The target was a bacterial HicB family antitoxin from a type II toxin-antitoxin system, possibly a single domain of it. The site combined a group of strands and their adjoining loops with one face of a helix.

Target sequence: MSDYVVVFERAEDGGWGAYLPDLPGVVALGTSQDEVSDRIREAVDAYAKEMTEIGQPLPKPIATTGTIQAA

Starting nanobody sequence: QVQLVESGGGLVQAGGSLRLACIASGRTSSIKATAWFRQAPGKEREFVAAIVSLGGRTYYGESVKGRFTISRDNAKNTVYLQMNRLKPEDTAVYFCAALSTPSPNVLSPRSYDFWGQGTQVTVSS

Co-folded model of the target and the binder:
Amino acid sequence: MSDYVVVFERAEDGGWGAYLPDLPGVVALGTSQDEVSDRIREAVDAYAKEMTEIGQPLPKPIATTGTIQAA
Amino acid sequence: QVQLVESGGGLVQAGGSLRLACIASGRTSSIKATAWFRQAPGKEREFVAAIVSLGGRTYYGESVKGRFTISRDNAKNTVYLQMNRLKPEDTAVYFCAALSTPSPNVLSPRSYDFWGQGTQVTVSS
């Protein structure tokens, strides 16, 4: 079982997106953070299923989160 | 329904540059990501670059990172691929593709619903 960092981002038009640093290209788009949270899980599940079908392991999660106060 | 038309391909010497354009028409507001793929003779289709409509996040294949730039002009419904420092191994048919799925893998050609006819890029030594 692997835990991947998810980054949620809000667009200027009020829409939401998500991506994962350790799963490049796996993204979700939606109108709220809750909707995108559900969709990014769907996207990861689909990615994992595809990787199983081609006999490839899931990438090792190496990302973590932190915050830095800008001067 | 979305239609994609590529342009800008051609013959160029190694070290040169080309800019490809992908012009979208039809229900273009449904597009969630646009990408370029390429296919050389006898090889599988290779991911080149993608741009996500929301936020403009971009992705690049390792072989083109630092040399190619994908960008979008929303007013023209056009996505560009600027290709610099071209090498003979960049020779291929380049395809524009678009997807409308809100939870895709933008690196996977299986995620893309709409495809252009392709434009030939030939890089001579």
């Amino acid at each position: 079982m692997s835990d991947y960092v998810v980054v949620f981002e809000r667009a200027e038009d009020g829409g939401w997106g998500a991506y994962l640093p350790d799963l490049p290209g796996v993204v979700a788009l939606g109108t709220s953070q809750d909707e995108v949270s559900d969709r990014i899980r769907e996207a990861v599940d689909a990615y994992a299923k595809e990787m199983t079908e081609i006999g490839q392991p899931l990438p090792k999660p190496i990302a973590t989160t932190g915050t830095i106060q800008a001067a | 329904q979305v239609q994609l038309v590529e342009s800008g391909g051609g013959l160029v010497q190694a070290g040169g540059s080309l800019r490809l354009a992908c012009i979208a028409s039809g229900r273009t507001s449904s597009i969630k990501a646009t990408a370029w793929f390429r296919q050389a003779p006898g090889k599988e289709r290779e991911f080149v670059a993608a741009i996500v409509s929301l936020g403009g996040r971009t992705y690049y294949g390792e072989s083109v990172k630092g040399r190619f730039t994908i960008s979008r002009d929303n007013a023209k419904n056009t996505v560009y691929l600027q290709m610099n420092r071209l090498k003979p191994e960049d020779t291929a048919v380049y395809f524009c593709a678009a997807l409308s799925t809100p939870s895709p893998n933008v690196l996977s050609p299986r995620s893309y619903d709409f495809w252009g006819q392709g434009t030939q890029v030939t890089v001579s030594s």

No binding was measured; every structure and outcome here is a computed prediction. Numbering runs sequentially along each chain, without an antibody scheme.

Initially, the nanobody's CDR2 lay over the target's strands, while CDR3 made backbone hydrogen bonds to target Gly25, Val27 and Leu29 and reached the helix. Each step mutated the template, the best design up to that point.

The first step put proline in place of Leu107 in CDR3, and the model predicted a far weaker binder than the template. Leucine had rested against target Pro24 and Gly25; the variant could not be placed reliably. Proline restricts the backbone and lacks an amide hydrogen, so it may have distorted the loop.

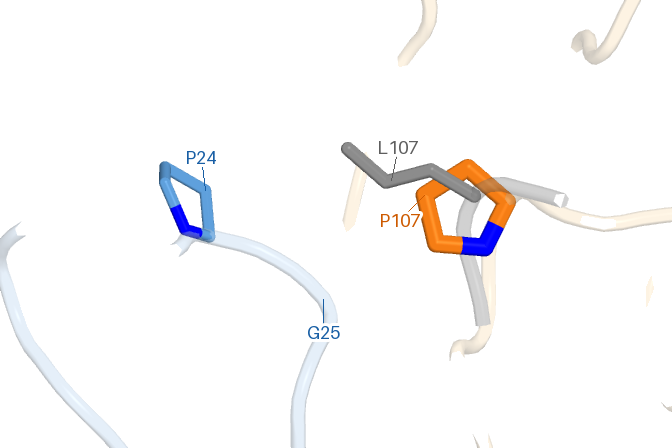
Proline in place of Leu107 near target Pro24 and Gly25, with the old side chain gray, the new one orange and target residues blue. In every panel, a dashed line is a polar contact in that particular model; some don't hold up in repeat predictions, and the text doesn't count them.

For the variant with leucine in place of Gly55 in CDR2, predicted binding improved. Glycine had made no lasting contact, whereas leucine covered target Glu9, Ala11, Gly17 and Leu29, probably burying a largely nonpolar patch. The binder's Leu54 left target Ala11, Trp16 and Leu29, meeting Asp13 and forming a backbone hydrogen bond with Glu12. This variant became the template.

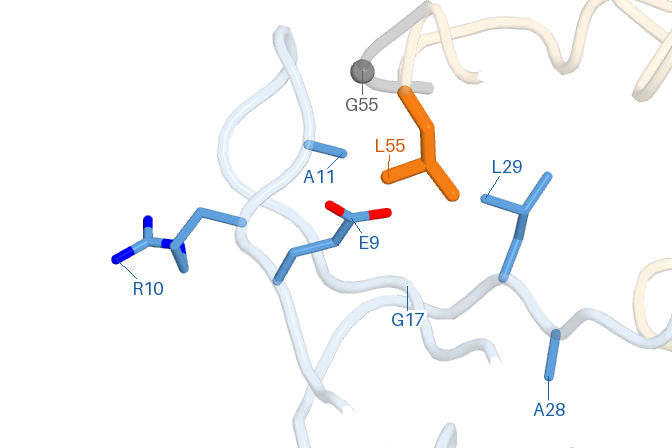
Leucine in place of Gly55, with target Glu9, Ala11, Gly17 and Leu29.

Valine in place of Tyr59 in CDR2 came next, and computed binding went down sharply. The ring had spanned target Pro24, Gly25 and Val27, but valine reached only Pro24. Binder residues 103, 105 and 107 also lost contacts, suggesting that the large ring helped seat CDR3.

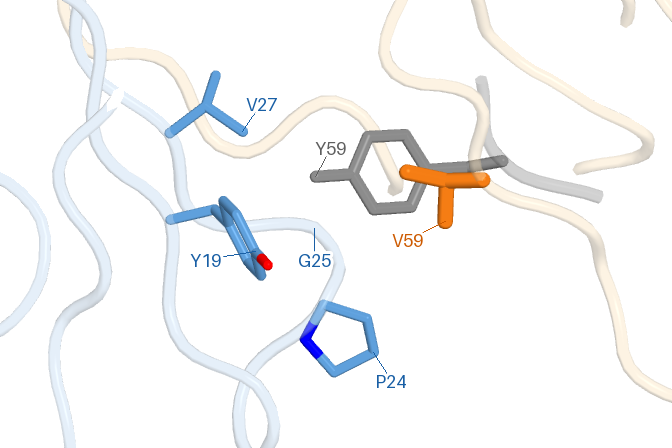
Valine in place of Tyr59, with target Pro24, Gly25 and Val27.

The prediction for lysine in place of Leu107 was essentially no change, so the template stayed. Lysine kept the contact with target Pro24 and lost Gly25. Its long carbon chain could plausibly stand in for leucine without constraining the backbone as proline would.

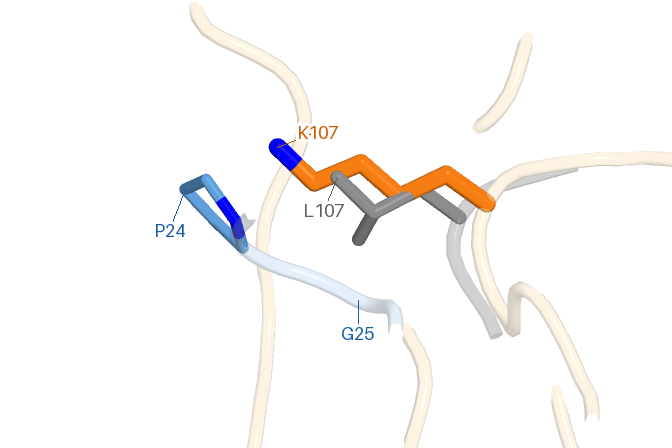
Lysine in place of Leu107, with target Pro24 and Gly25.

With aspartate in place of Asn105 in CDR3, modelled binding was judged far worse. Asparagine had lain against target Val26; aspartate instead put a negative charge near target Glu50. The binder also lost Ser108's hydrogen bond to Glu50, Arg110's salt bridge to Glu53 and Ser103's contact with Ala43. Since the two side chains are similar in size, repulsion was the likely cause.

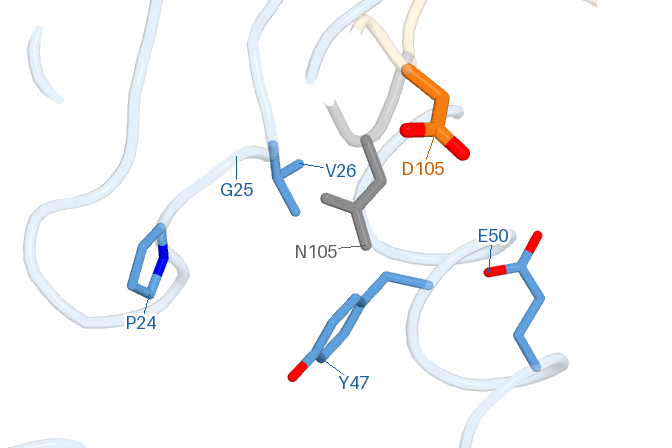
Aspartate in place of Asn105, with target Val26 and Glu50.

The next step combined serine in place of Thr101, lysine in place of Leu107 and arginine in place of Pro109, and expected binding improved. Neither CDR3 position 101 nor 109 held a steady contact before or after, and Lys107 touched only target Gly25. The contacts did not explain the gain. Added positive charge may have suited the acidic target, though lysine alone had made no difference. All three mutations entered the template.

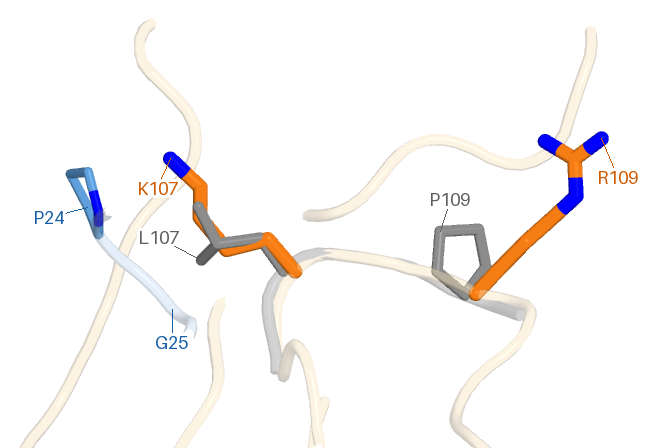
Lysine in place of Leu107 and arginine in place of Pro109, with target Pro24 and Gly25.

Carrying serine in place of Pro102, the nanobody was predicted to bind much like the template, which was retained. Both CDR3 residues made a backbone hydrogen bond with target Leu29 and touched Arg39, so the proline ring appeared dispensable.

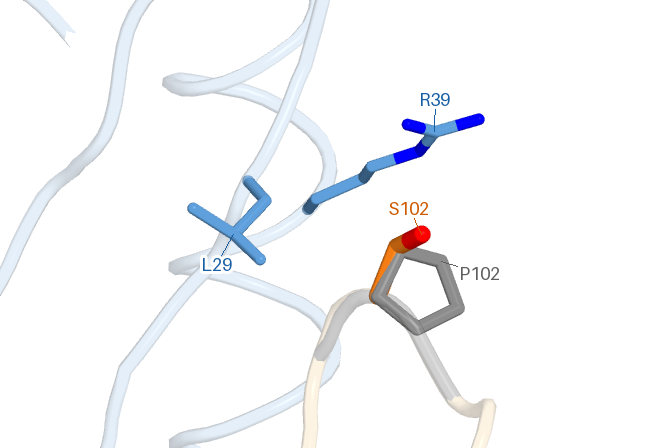
Serine in place of Pro102, with target Leu29 and Arg39.

For alanine in place of Pro104 in CDR3, modelled binding improved. Alanine gave up proline's nonpolar contact with target Val27 but preserved the backbone hydrogen bond to it. The binder's Ser103 gained hydrogen bonds to the backbone of target Arg39 and Ala43, perhaps because the freer loop could settle against the helix. Alanine was carried forward.

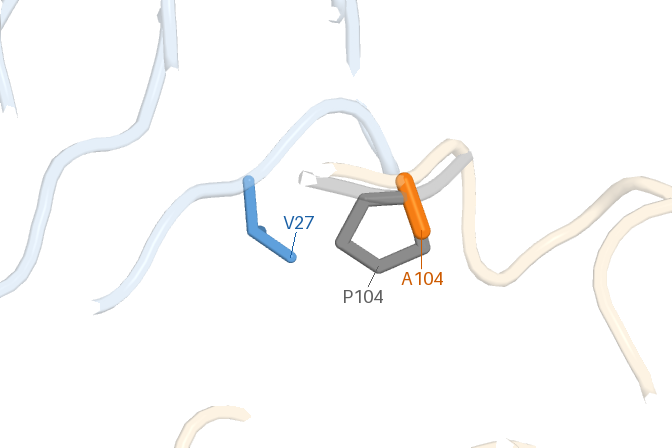
Alanine in place of Pro104, with target Val27.

Leucine in place of Val52 in CDR2 followed, and predicted binding went down. Either residue touched target Val27, but the binder's Leu54 shifted from target Glu12 and Asp13 to Ala11, and framework Arg72 lost its salt bridge with Glu12. The extra bulk probably nudged CDR2 out of position.

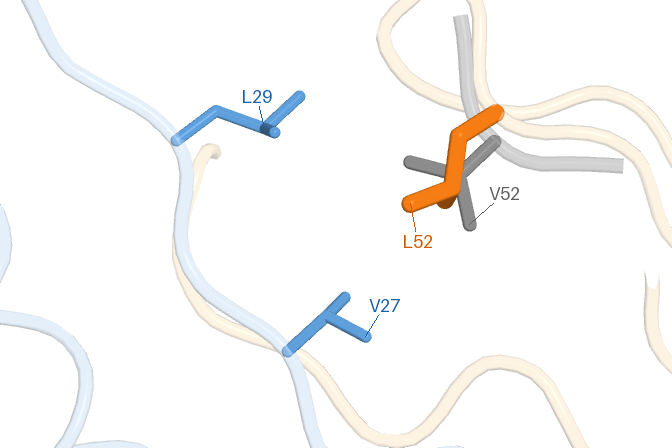
Leucine in place of Val52, with target Val27 and Leu29.

The computed call for glycine in place of Ser53, isoleucine in place of Leu55 and phenylalanine in place of Tyr59 was a loss. All three CDR2 positions kept their partners, with binder residue 53 still only grazing target Leu29. Elsewhere, the binder's Val52 gained contact with Leu29, but the links from Leu54 and Arg72 to target Glu12 and from Arg110 to target Glu53 disappeared. The loop may have shifted, though no single mutation could be blamed.

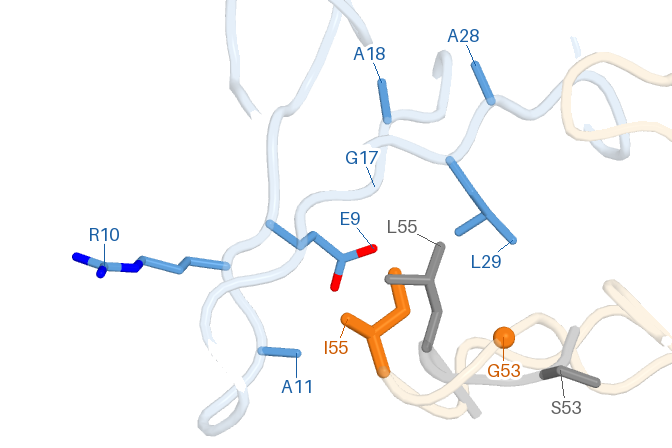
Isoleucine in place of Leu55 and glycine in place of Ser53, with target Glu9, Ala11, Gly17 and Leu29.

Serine in place of Pro102 was tried on the updated template, and its predicted binding was judged about equivalent. It kept the backbone bond to target Leu29 and the contact with Arg39, while also nestling against Leu29. That addition brought no evident benefit, and proline stayed.

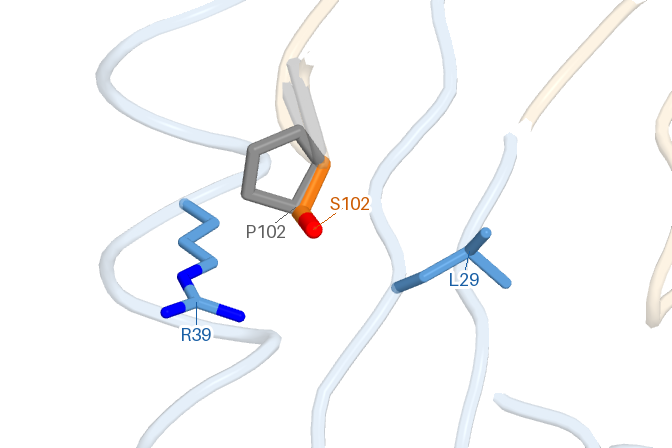
Serine in place of Pro102, beside target Leu29 and Arg39.

With histidine in place of Arg110 in CDR3, expected binding held. Arginine had formed salt bridges with target Glu50 and Glu53, whereas histidine merely brushed Glu50. The binder's Arg72 also lost its bridge to target Glu12. These charge pairs apparently contributed little, as is common when water competes for them. The template kept arginine.

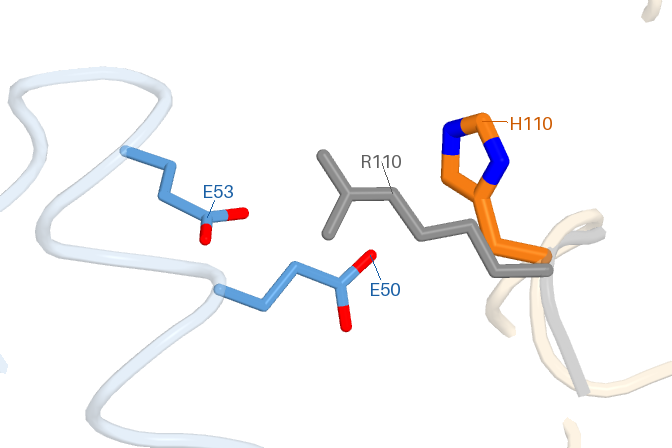
Histidine in place of Arg110, with target Glu50 and Glu53.

Carrying tryptophan in place of Tyr59, aspartate in place of Ser103 and arginine in place of Asn105, the nanobody was predicted to bind far more weakly. Tryptophan kept tyrosine's partners, and arginine moved from target Val26 to Ala46 and Tyr47, forming a salt bridge with Glu50. Aspartate touched target Ala28 and Arg39, but lost serine's hydrogen bonds to the helix backbone and approached the like-charged Glu42. That was a plausible cause, though it was never isolated.

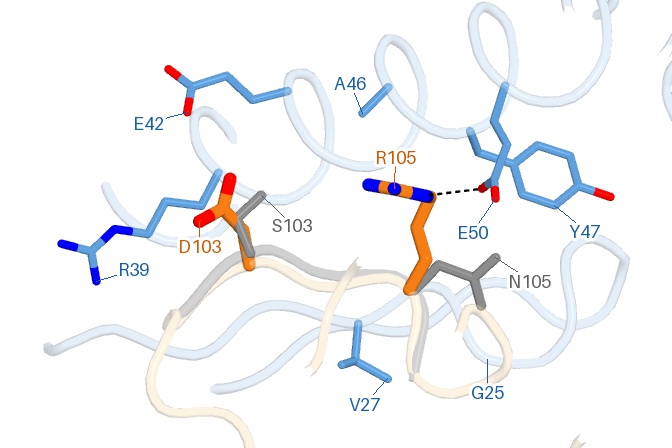
Aspartate in place of Ser103 and arginine in place of Asn105, with target Arg39, Glu42, Tyr47 and Glu50.

For arginine in place of Leu54, serine in place of Arg57 and isoleucine in place of Asn105, modelled binding deteriorated. Arg54 gained a salt bridge to target Asp13 but lost the backbone bond to Glu12. Ser57 lacked arginine's salt bridge to target Glu9 and its contact with Tyr19. Ile105 traded target Val26 for Ala46 and Tyr47. The new contacts seemingly failed to repay the losses, whose separate costs remained unknown.

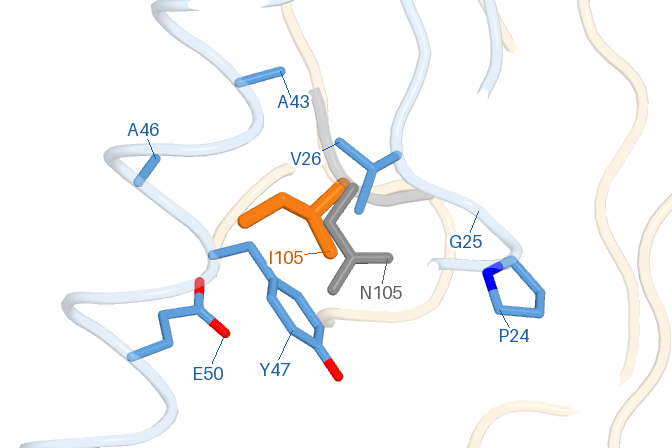
Isoleucine in place of Asn105, with target Val26, Ala46 and Tyr47.

Another step put aspartate in place of Ala104, histidine in place of Asn105 and serine in place of Val106, and computed binding went down steeply. This CDR3 stretch had followed target Gly25, Val26 and Val27, making backbone bonds at either end. No trustworthy arrangement emerged for the variant, leaving the cause uncertain, although a charge beside nonpolar Val27 could have been costly.

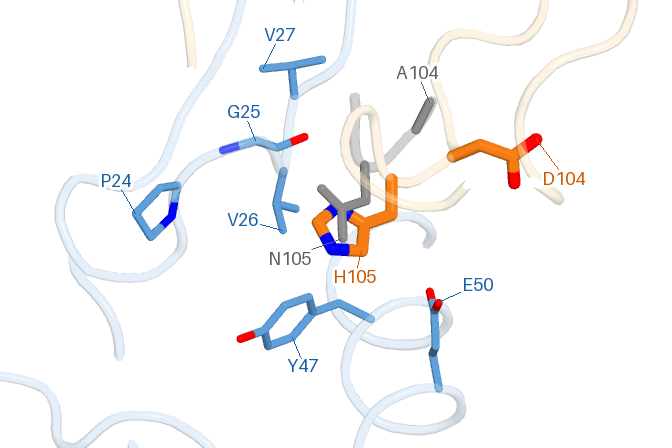
Histidine in place of Asn105 and aspartate in place of Ala104, with target Gly25, Val26 and Val27.

The prediction for aspartate in place of Leu55, glutamine in place of Arg57 and glycine in place of Ser108 was a large loss. Of leucine's partners, aspartate kept only target Glu9, a like charge. Glutamine still touched target Tyr19 but lost the bridge to Glu9, and glycine dropped the hydrogen bond to target Glu50. The binder's Leu54 also left target Glu12 and Asp13. Lost nonpolar cover and repulsion probably acted together.

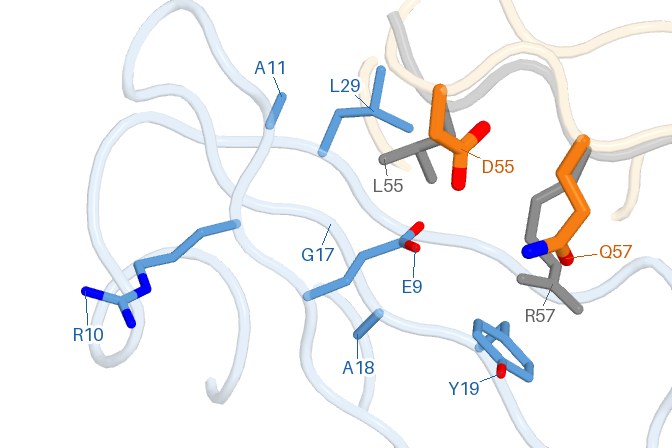
Aspartate in place of Leu55 and glutamine in place of Arg57, with target Glu9, Ala11, Tyr19 and Leu29.

The best design overall was the template established by alanine in place of Pro104, which also carried Leu55, Ser101, Lys107 and Arg109. It was predicted to bind far better than the starting nanobody, with a confidently modelled interface.

Its sequence: QVQLVESGGGLVQAGGSLRLACIASGRTSSIKATAWFRQAPGKEREFVAAIVSLLGRTYYGESVKGRFTISRDNAKNTVYLQMNRLKPEDTAVYFCAALSSPSANVKSRRSYDFWGQGTQVTVSS

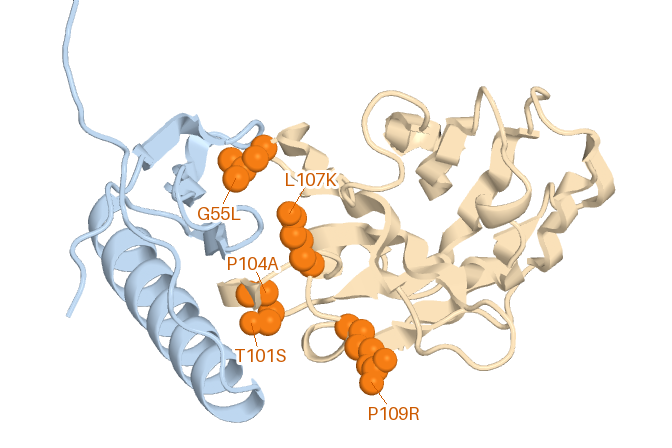
The whole final complex, with the target pale blue, the binder pale orange and side chains that differ from the start as orange spheres.

The predictions favored a binder with leucine at 55 over the target's Ala11, Gly17 and Leu29 patch, a large aromatic residue at 59 across target Pro24, Gly25 and Val27, and compact valine at 52. In CDR3, they favored backbone pairing from binder positions 102, 104 and 106, with alanine at 104, neutral asparagine at 105 and serine at 103 bonding to the helix. Arg57 facing target Glu9 appeared worth keeping, though it was only changed alongside other residues. Binder positions 102, 107 and 110 tolerated serine, lysine and histidine respectively. The predictions argued against proline at 107, extra bulk at 52, valine at 59, and acidic side chains near target Glu50 or, on evidence from combined mutations, Glu9 and Glu42.